The target was a transcriptional regulator of the AfsR/SARP family from Micromonosporaceae, and the sequence used may represent a single domain of it. The binding site ran across helices, loops and strands, mixing charged side chains with aromatic and aliphatic ones.

Target sequence: MTVQFRVLGPPEVVRNGRVVPLGGPKQQALLALFLLRPNRFVAAGWLVDALWDARPPASAQTTLRTYVAGLRRAVEPQRSHREPARVLRSHPRGYELRVDADAVDADGVLGG

The binder was an antibody Fv, whose heavy-chain and light-chain variable domains began as: VH: DVQLQESGPSLVKPSQTLSLTCSVTGDDVADNDWSWIRKFPGNRLEYMGYVDHRGKPYYNPSLKSRISITRDTSKNQYYLDLNSVTTEDTATYYCANYDLDYWGQGTLVTVSA VL: DIVLTQSPATLSVTPGNSVSLSCRASQSVVILLHWYQQKSHESPRLLIKFASKLASGIPSRFSGSGSGTDFTLSINSVETEDFGMYFCQQSLQRILTFGGGTKLEIK

Backbone model:
């Protein structure tokens, strides 16, 4: 099982040589935001601010959790619901996308 | 609502260590990344560094030999130590979260003989 | 190191007129460029995130544009409460950096 991230165009998850559907523009933007801060804590408030402008809907936090769950399924489809997430990890105030150095097709652009 | 408050001395002598405390309310220090920033008298802002959610610090290279950022999760505080200060370290010091959307009031620290 | 160069250093304006402030990055920051206002004796206040997204509670007369290396903050119909310092800040790198600032003052 290999998971790759393409960023030299629209952001994509590639699993076993196949593009995995991510849904609409906000789900795609969520992946792009994580790939700007790979292997780092990313605050949920930062993601909400980036995905919604000055007036996020009341459901923004719940919608974000739904988008994260969908992205997690794309990057870890074989994970049992009892196992801790290893690729897209949850923290009390945010998330962390773990990527290997060779799993992203854009050298140096996503450095932090 | 997250609130941050700097505390510490307003006057430090050259060659001493400048030590500041940031007290955080409305969030747990263990659950976020936390920054120190300073503003010099000429209105230049400098990002000094941060401590991450696991307690690991990251420093501006220009300060790396002199700076220490630490935290105490039981007191919900994090700290700045800046060693071997000179008059060029006179500035207003701010604590903030990493993404810089919550700032303390700032505290002026003067380095003077 | 990513250097942010703001121009002009000082901008004098009559209230009611519109202005634009420039921030140029020494290398691409994509859209990870943010704008802050700082009035005398206050902490910095976030105005614009991600080059163009208005922060919560900020009046719609503020707007931002640009990507890559060239960014602009625009203020339509400047009001007296808008005078003060304006800073850009990049968040592409782990260690954040600020521009040198633009002072907006009454003409």
């Amino acid at each position: 099982m290999t998971v790759q991230f393409r960023v030299l165009g629209p952001p994509e998850v590639v699993r076993n040589g196949r593009v995995v559907p991510l849904g609409g523009p906000k789900q795609q933007a969520l992946l792009a935001l994580f790939l700007l801060r790979p292997n780092r804590f990313v605050a949920a408030g930062w993601l909400v601010d980036a995905l919604w402008d000055a007036r996020p809907p009341a459901s923004a936090q719940t919608t974000l959790r739904t988008y994260v769950a969908g992205l997690r399924r794309a990057v870890e489809p074989q994970r049992s619901h009892r196992e801790p997430a290893r690729v897209l990890r949850s923290h009390p105030r945010g998330y962390e996308l773990r990527v290997d150095a060779d799993a992203v097709d854009a050298d140096g652009v996503l450095g932090g | 609502d997250v609130q941050l408050q700097e505390s510490g001395p307003s006057l430090v002598k050259p060659s001493q260590t400048l030590s500041l405390t940031c007290s955080v309310t409305g969030d747990d220090v263990a659950d976020n990344d936390w920054s120190w920033i300073r503003k010099f008298p000429g209105n230049r802002l400098e990002y000094m560094g941060y401590v991450d959610h696991r307690g690991k610090p990251y420093y501006n290279p220009s300060l790396k030999s002199r700076i220490s950022i630490t935290r105490d999760t039981s007191k919900n505080q994090y700290y700045l130590d800046l060693n071997s200060v000179t008059t060029e370290d006179t500035a207003t010091y701010y604590c903030a979260n990493y993404d810089l959307d919550y700032w303390g009031q700032g505290t002026l620290v003067t380095v003077s003989a | 190191d990513i250097v942010l160069t703001q121009s002009p250093a000082t901008l004098s304006v009559t209230p009611g007129n519109s202005v634009s402030l420039s921030c140029r990055a020494s290398q691409s920051v994509v859209i990870l460029l943010h704008w802050y206002q700082q009035k005398s004796h206050e902490s910095p206040r976030l105005l614009i995130k991600f080059a163009s997204k208005l922060a919560s509670g900020i009046p719609s007369r503020f707007s931002g544009s640009g990507s890559g290396t060239d960014f602009t903050l625009s203020i339509n119909s400047v009001e007296t409460e808008d005078f003060g310092m304006y800073f850009c800040q990049q968040s592409l790198q782990r260690i954040l950096t600020f521009g040198g600032g633009t002072k907006l003052e009454i003409k």

Residues are numbered sequentially along each chain, with no antibody numbering scheme. In each trial, a script made one substitution in the incumbent, the best design up to that point. All structures and binding outcomes were computed predictions, and none was measured experimentally.

## Trial 1: heavy-chain N32R

With heavy-chain N32R, the binder was predicted to bind far less avidly. The asparagine, in CDR-H1, had only grazed target F41, and the variant could not be placed reliably on the target. A long, positive side chain may have been unwelcome so near target R93. The starting design remained the incumbent.

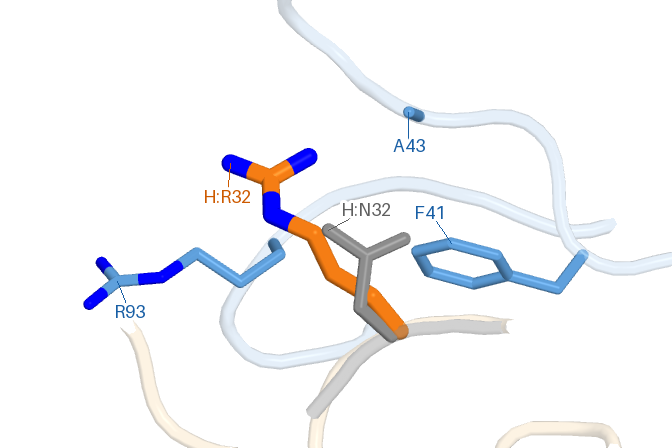
Heavy-chain N32R, with the old side chain in gray, the new one in orange, and target F41, A43 and R93 in blue. In every panel, a dashed line is a polar contact in that particular model; the description keeps to bonds found in a majority of the models.

## Trial 2: light-chain R94E

Under light-chain R94E, the modelled interaction was strongly disfavoured. This CDR-L3 arginine had rested against target R40, putting like charges close together. Glutamate could in principle have turned repulsion into attraction, yet no dependable complex emerged. The arginine's packing may have been worth more than its charge cost, and it stayed.

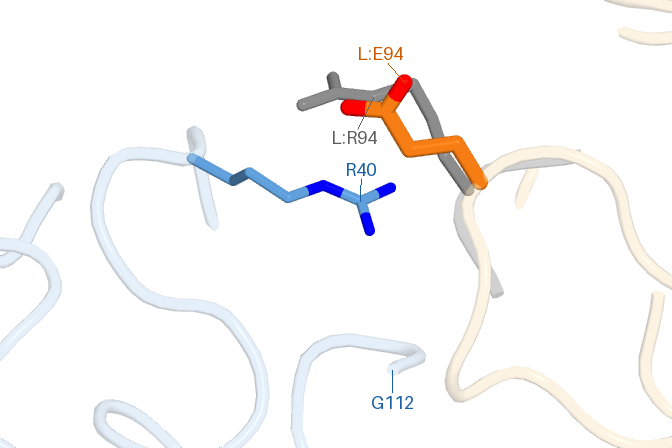
Light-chain R94E beside target R40 and G112.

## Trial 3: light-chain R94K

As for light-chain R94K, the binder ended up with far worse predicted binding. Lysine preserved the positive charge but gave no trustworthy binding arrangement. Together with the glutamate result, this suggested that charge alone was not the issue. Arginine's flat guanidinium group can stack against another arginine, such as target R40, and neither replacement could imitate that.

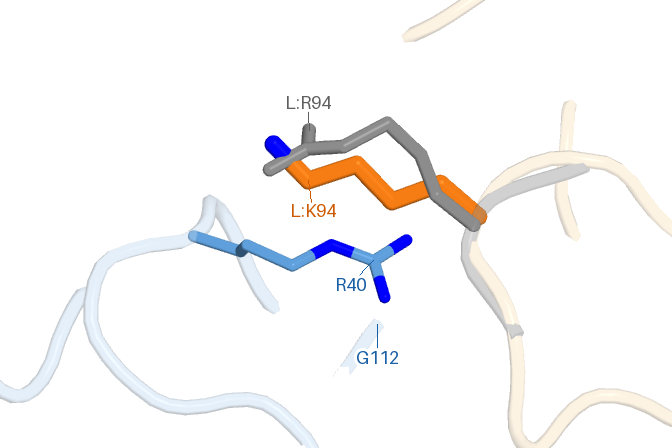
Light-chain R94K beside target R40 and G112.

## Trial 4: heavy-chain Y98E

With heavy-chain Y98E, the binder was expected to hold the target much less tightly. The CDR-H3 tyrosine had formed a hydrogen bond with target R40. Glutamate can pair with arginine, but the variant's position was too uncertain to show any such pairing. The tyrosine's reach and ring probably mattered, and it was retained.

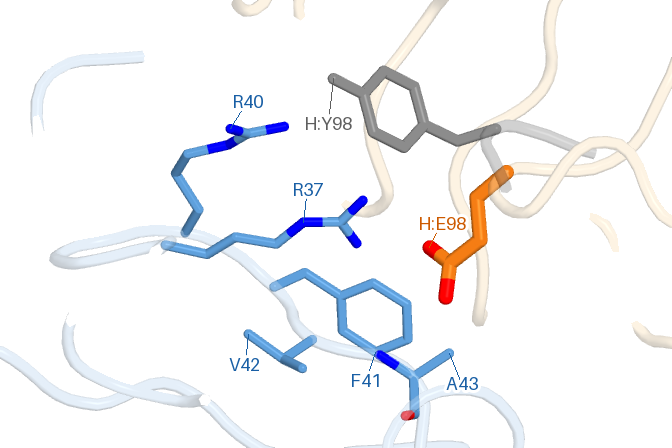
Heavy-chain Y98E among target R37, R40, F41, V42 and A43.

## Trial 5: light-chain K53A

Under light-chain K53A, interaction with the target was predicted to be heavily disfavoured. The CDR-L2 lysine had donated a hydrogen bond to the backbone of target A50. Alanine has neither the length nor the side-chain donor for this, which may explain why the variant found no convincing fit.

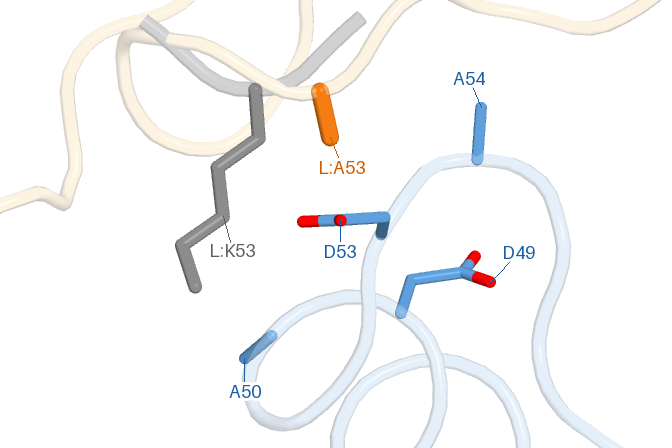
Light-chain K53A near target D49, A50, D53 and A54.

## Trial 6: light-chain L92N

Light-chain L92N left the binder with far poorer computed binding. The CDR-L3 leucine had merely brushed target V109, G111 and G112, yet the polar replacement left the whole complex in doubt. Such faint contacts did not explain so large a loss.

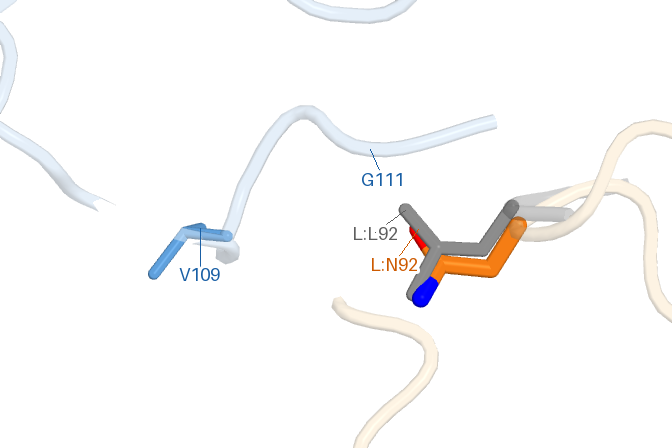
Light-chain L92N near target V109 and G111.

## Trial 7: heavy-chain D99V

With heavy-chain D99V, the predicted grip on the target was much weaker. This CDR-H3 aspartate had made a salt bridge with target R37 while lying against target W46. Valine offered a hydrophobic surface for the tryptophan but no charge for the arginine, and no reliable placement followed. The salt bridge was plausibly an anchor.

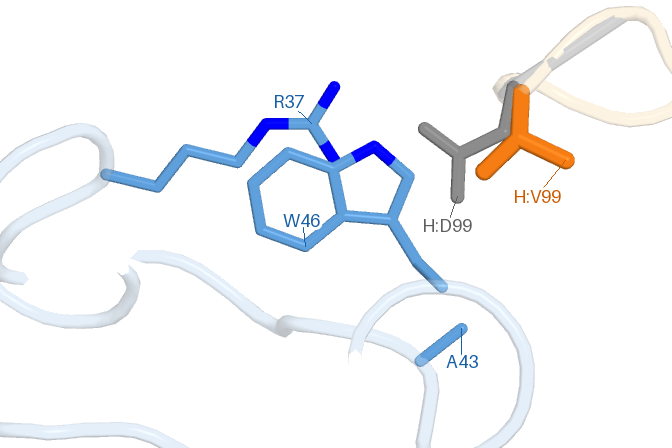
Heavy-chain D99V with target R37, A43 and W46.

## Trial 8: light-chain K49I

Under light-chain K49I, the computed interaction was sharply disfavoured. Although a framework residue, the lysine had packed against target D49 and formed a salt bridge with it. The variant had no well-defined binding mode, perhaps because isoleucine would crowd that carboxylate without compensating its charge.

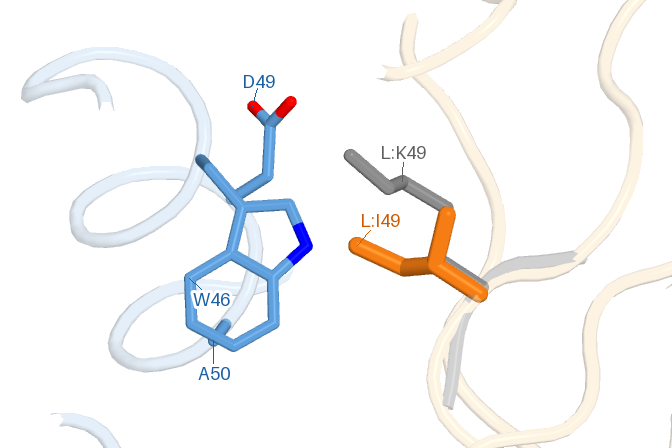
Light-chain K49I with target W46, D49 and A50.

## Trial 9: heavy-chain Y50L

As for heavy-chain Y50L, predicted binding came out far worse. The CDR-H2 tyrosine had made only glancing contact with target R40, and the leucine variant could not be positioned with any certainty. The ring may have supported neighbouring binder loops, but the contacts gave no clear answer. The starting design was still the incumbent.

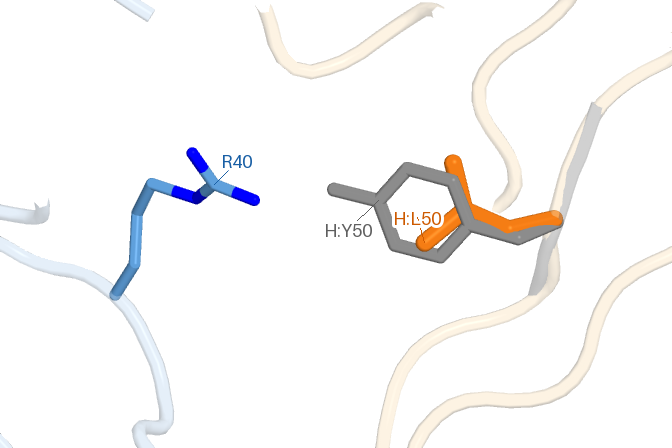
Heavy-chain Y50L near target R40.

## Trial 10: heavy-chain D31Y

With heavy-chain D31Y, the binder was predicted to bind more avidly. The CDR-H1 aspartate had sat against target P92 and R93, and tyrosine kept the same partners. The gain therefore probably lay in the quality of the packing, since an aromatic face suits both a proline ring and an arginine side chain. This variant became the incumbent.

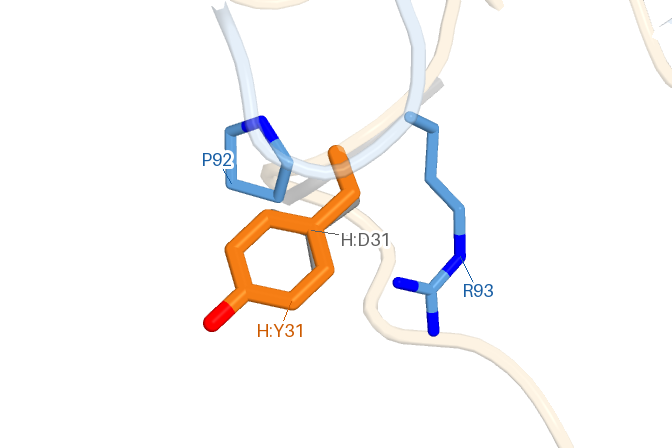
Heavy-chain D31Y beside target P92 and R93.

## Trial 11: light-chain Q93V

Under light-chain Q93V, the modelled interaction was far less favourable than the new incumbent's. The CDR-L3 glutamine had no persistent contact with the target, yet valine left no credible complex. Direct contacts could not account for this, though a branched side chain might have disturbed the loop. Glutamine stayed.

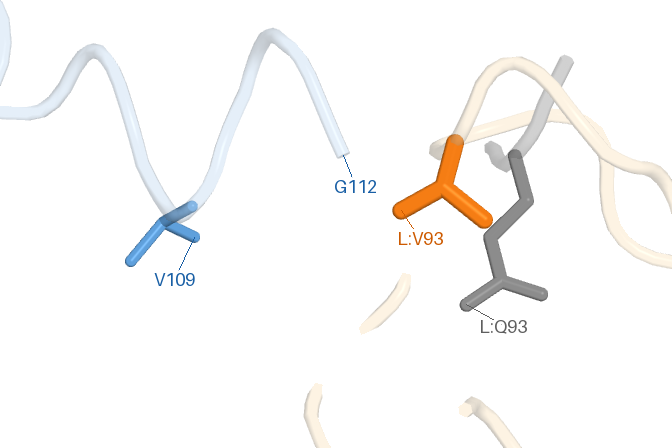
Light-chain Q93V with target V109 and G112.

## Trial 12: heavy-chain N32Y

As for heavy-chain N32Y, the binder ended up with better predicted binding. In the incumbent, the asparagine had packed against target F41. Tyrosine kept that contact and also reached target R93. A neutral ring could plausibly lie against both, whereas the arginine tried here earlier would have brought a like charge toward target R93. The substitution was carried forward alongside heavy-chain D31Y.

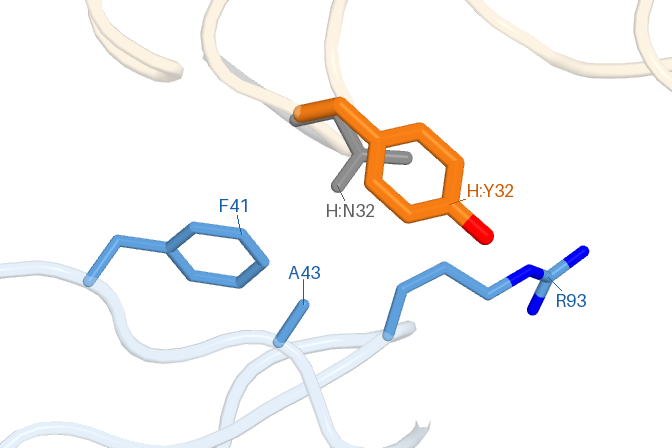
Heavy-chain N32Y among target F41, A43 and R93.

## Trial 13: heavy-chain Y31V

With heavy-chain Y31V, the binder was expected to bind less tightly. Valine still touched target P92 and R93, but contacts changed elsewhere. Light-chain V30 gained packing against target L36, and the backbone of light-chain L92 gained a hydrogen bond to target R40, while heavy-chain Y98 lost its packing against target R37. The additions apparently did not offset that loss and valine's smaller surface, so tyrosine was kept.

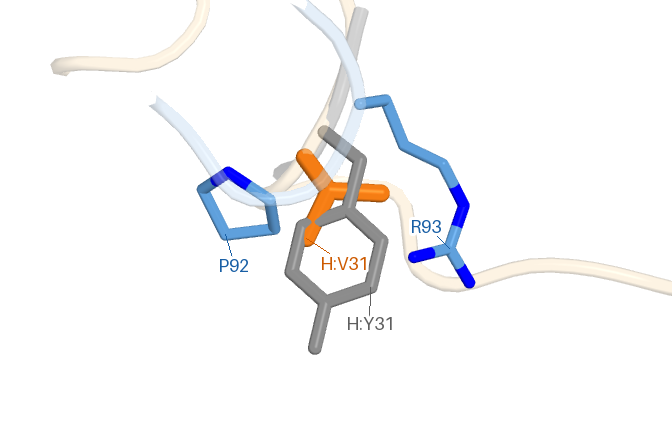
Heavy-chain Y31V beside target P92 and R93.

## Trial 14: heavy-chain Y32T

Under heavy-chain Y32T, interaction with the target was predicted to be disfavoured. Threonine held on to target F41 but no longer met target R93, and heavy-chain Y98 again lost its packing against target R37. This supported the idea that the position needed a neutral side chain large enough to span target F41 and R93. The incumbent stood.

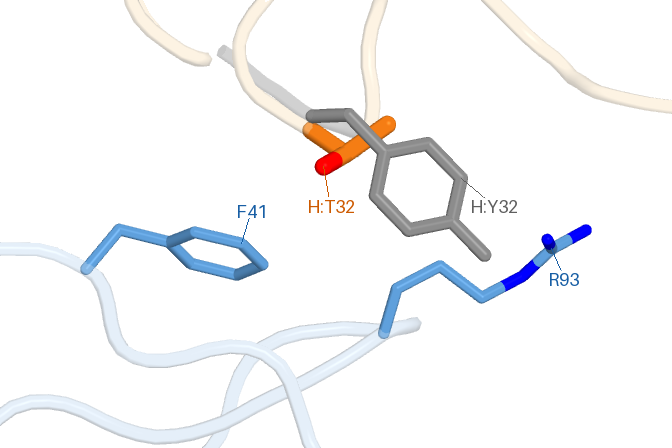
Heavy-chain Y32T with target F41 and R93.

## Trial 15: heavy-chain D33F

Heavy-chain D33F left the binder with much worse modelled binding. The CDR-H1 aspartate had only skimmed target F41, and phenylalanine yielded no reliable complex in which the rings could meet. The contacts did not reveal why, but the benefit of aromatics at the preceding positions did not extend to this substitution.

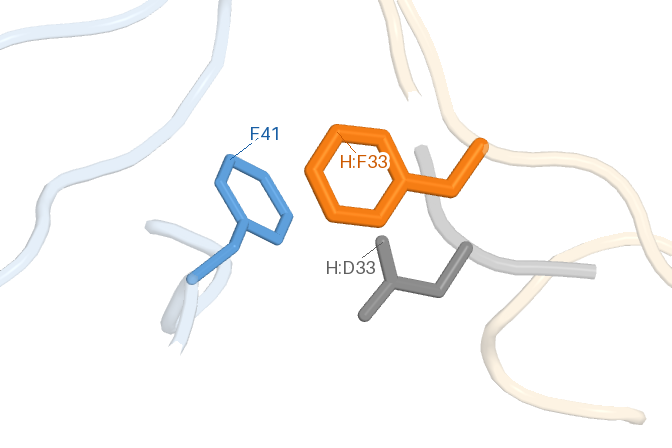
Heavy-chain D33F near target F41.

## Trial 16: light-chain L32Y

With light-chain L32Y, the binder was predicted to bind far more weakly. The CDR-L1 leucine had nestled against target L36. The variant sat on the target in a different way, with tyrosine hydrogen bonding to the backbone of target L35 and lying against target P38. The larger ring may not have fitted the original hydrophobic contact, and leucine was retained.

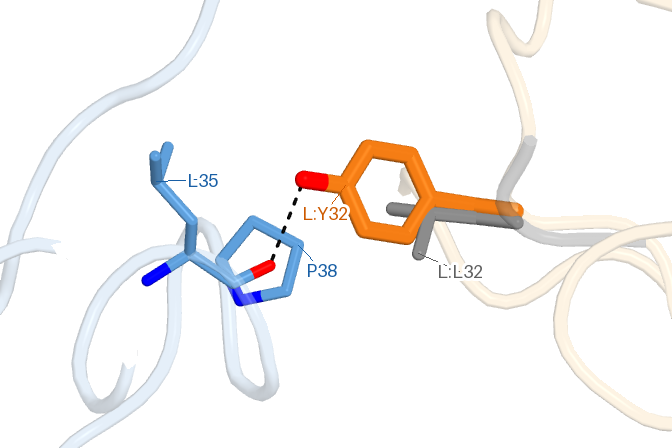
Light-chain L32Y with target L35 and P38.

## Trial 17: heavy-chain Y98I

Under heavy-chain Y98I, the computed interaction was strongly disfavoured. In the incumbent, the tyrosine had packed against target R37 and hydrogen bonded to target R40. Isoleucine lost that bond and scarcely reached target R37. The binder also shifted, bringing heavy-chain Y32 against target A43. Since glutamate had failed here too, the position seemed to need tyrosine's combination of a broad ring and a polar tip.

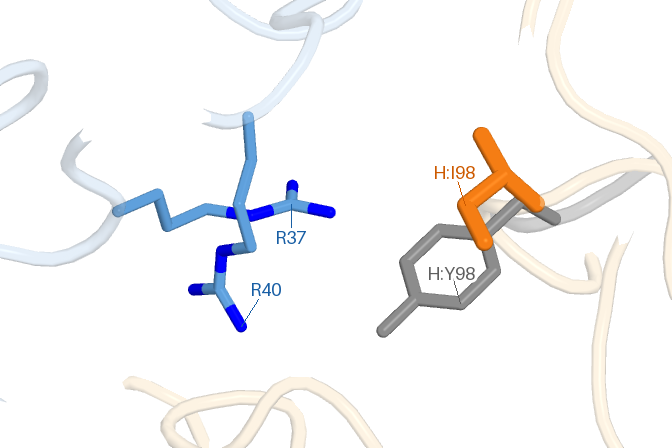
Heavy-chain Y98I beside target R37 and R40.

## Trial 18: heavy-chain D27Y

As for heavy-chain D27Y, predicted binding ended up worse. The CDR-H1 aspartate had formed a salt bridge with target R93, whereas tyrosine made no lasting contact. The same exchange had helped at heavy-chain position 31, but there the aspartate had no salt bridge to lose. Here its charge probably mattered, and the incumbent was unchanged.

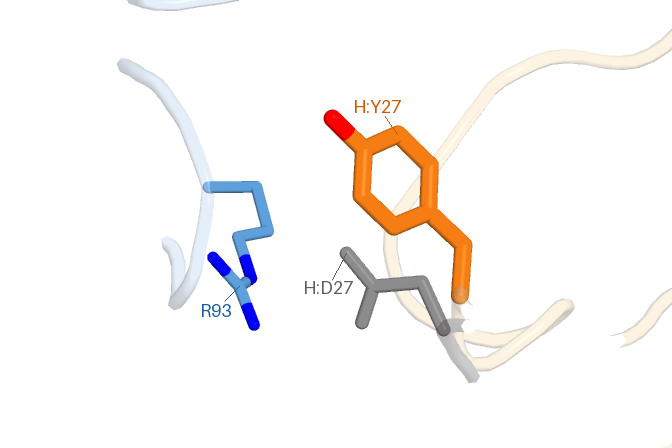
Heavy-chain D27Y near target R93.

## The final design

The best design combined heavy-chain D31Y and N32Y with an unchanged light chain. It was predicted to bind far better than the starting design, although confidence in its modelled interface was only moderate.

Final sequence: VH: DVQLQESGPSLVKPSQTLSLTCSVTGDDVAYYDWSWIRKFPGNRLEYMGYVDHRGKPYYNPSLKSRISITRDTSKNQYYLDLNSVTTEDTATYYCANYDLDYWGQGTLVTVSA VL: DIVLTQSPATLSVTPGNSVSLSCRASQSVVILLHWYQQKSHESPRLLIKFASKLASGIPSRFSGSGSGTDFTLSINSVETEDFGMYFCQQSLQRILTFGGGTKLEIK

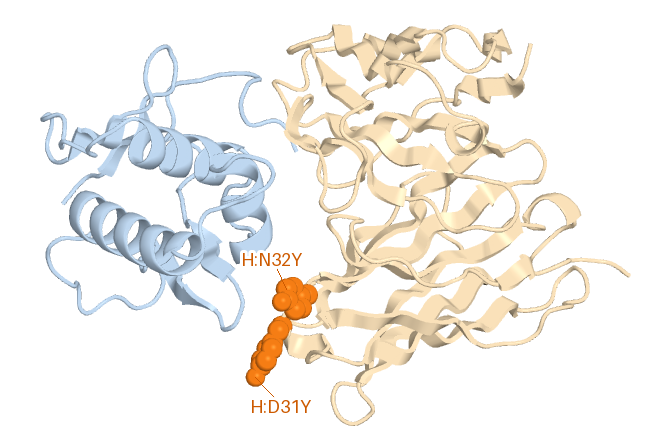
The whole final complex, with the target in pale blue, the binder in pale orange, and the side chains from heavy-chain D31Y and N32Y as orange spheres.

## What the target wanted from a binder

The predictions favoured aromatic packing around target F41, P92 and R93. Tyrosine was the best residue tried at heavy-chain positions 31 and 32, where smaller side chains did less well, and arginine at position 32 did very poorly. Heavy-chain position 98 also called for tyrosine, to engage target R37 and R40.

They also favoured keeping complementary charges: heavy-chain D27 with target R93, heavy-chain D99 with target R37, and light-chain K49 with target D49. Light-chain K53 supplied a long hydrogen-bond donor, reaching the backbone of target A50 and W52 in the final design. Leucine suited light-chain position 32 against target L36, and arginine was preferred at light-chain position 94 despite the like charge of target R40.

Other parts of the modelled interface went untested. Heavy-chain H53 lay against target F41, heavy-chain R54 paired with target E96, light-chain F50 covered target W46, D49 and A50, and heavy-chain D101 sat near the similarly charged target D49.

The predictions argued against trading salt bridges for hydrophobic bulk, adding rings indiscriminately, or assuming that residues with little target contact were free to change, as heavy-chain D33 and Y50 and light-chain L92 and Q93 all proved sensitive. What they favoured was added aromatic surface where CDR-H1 already packed against the target, with the surrounding polar contacts left intact.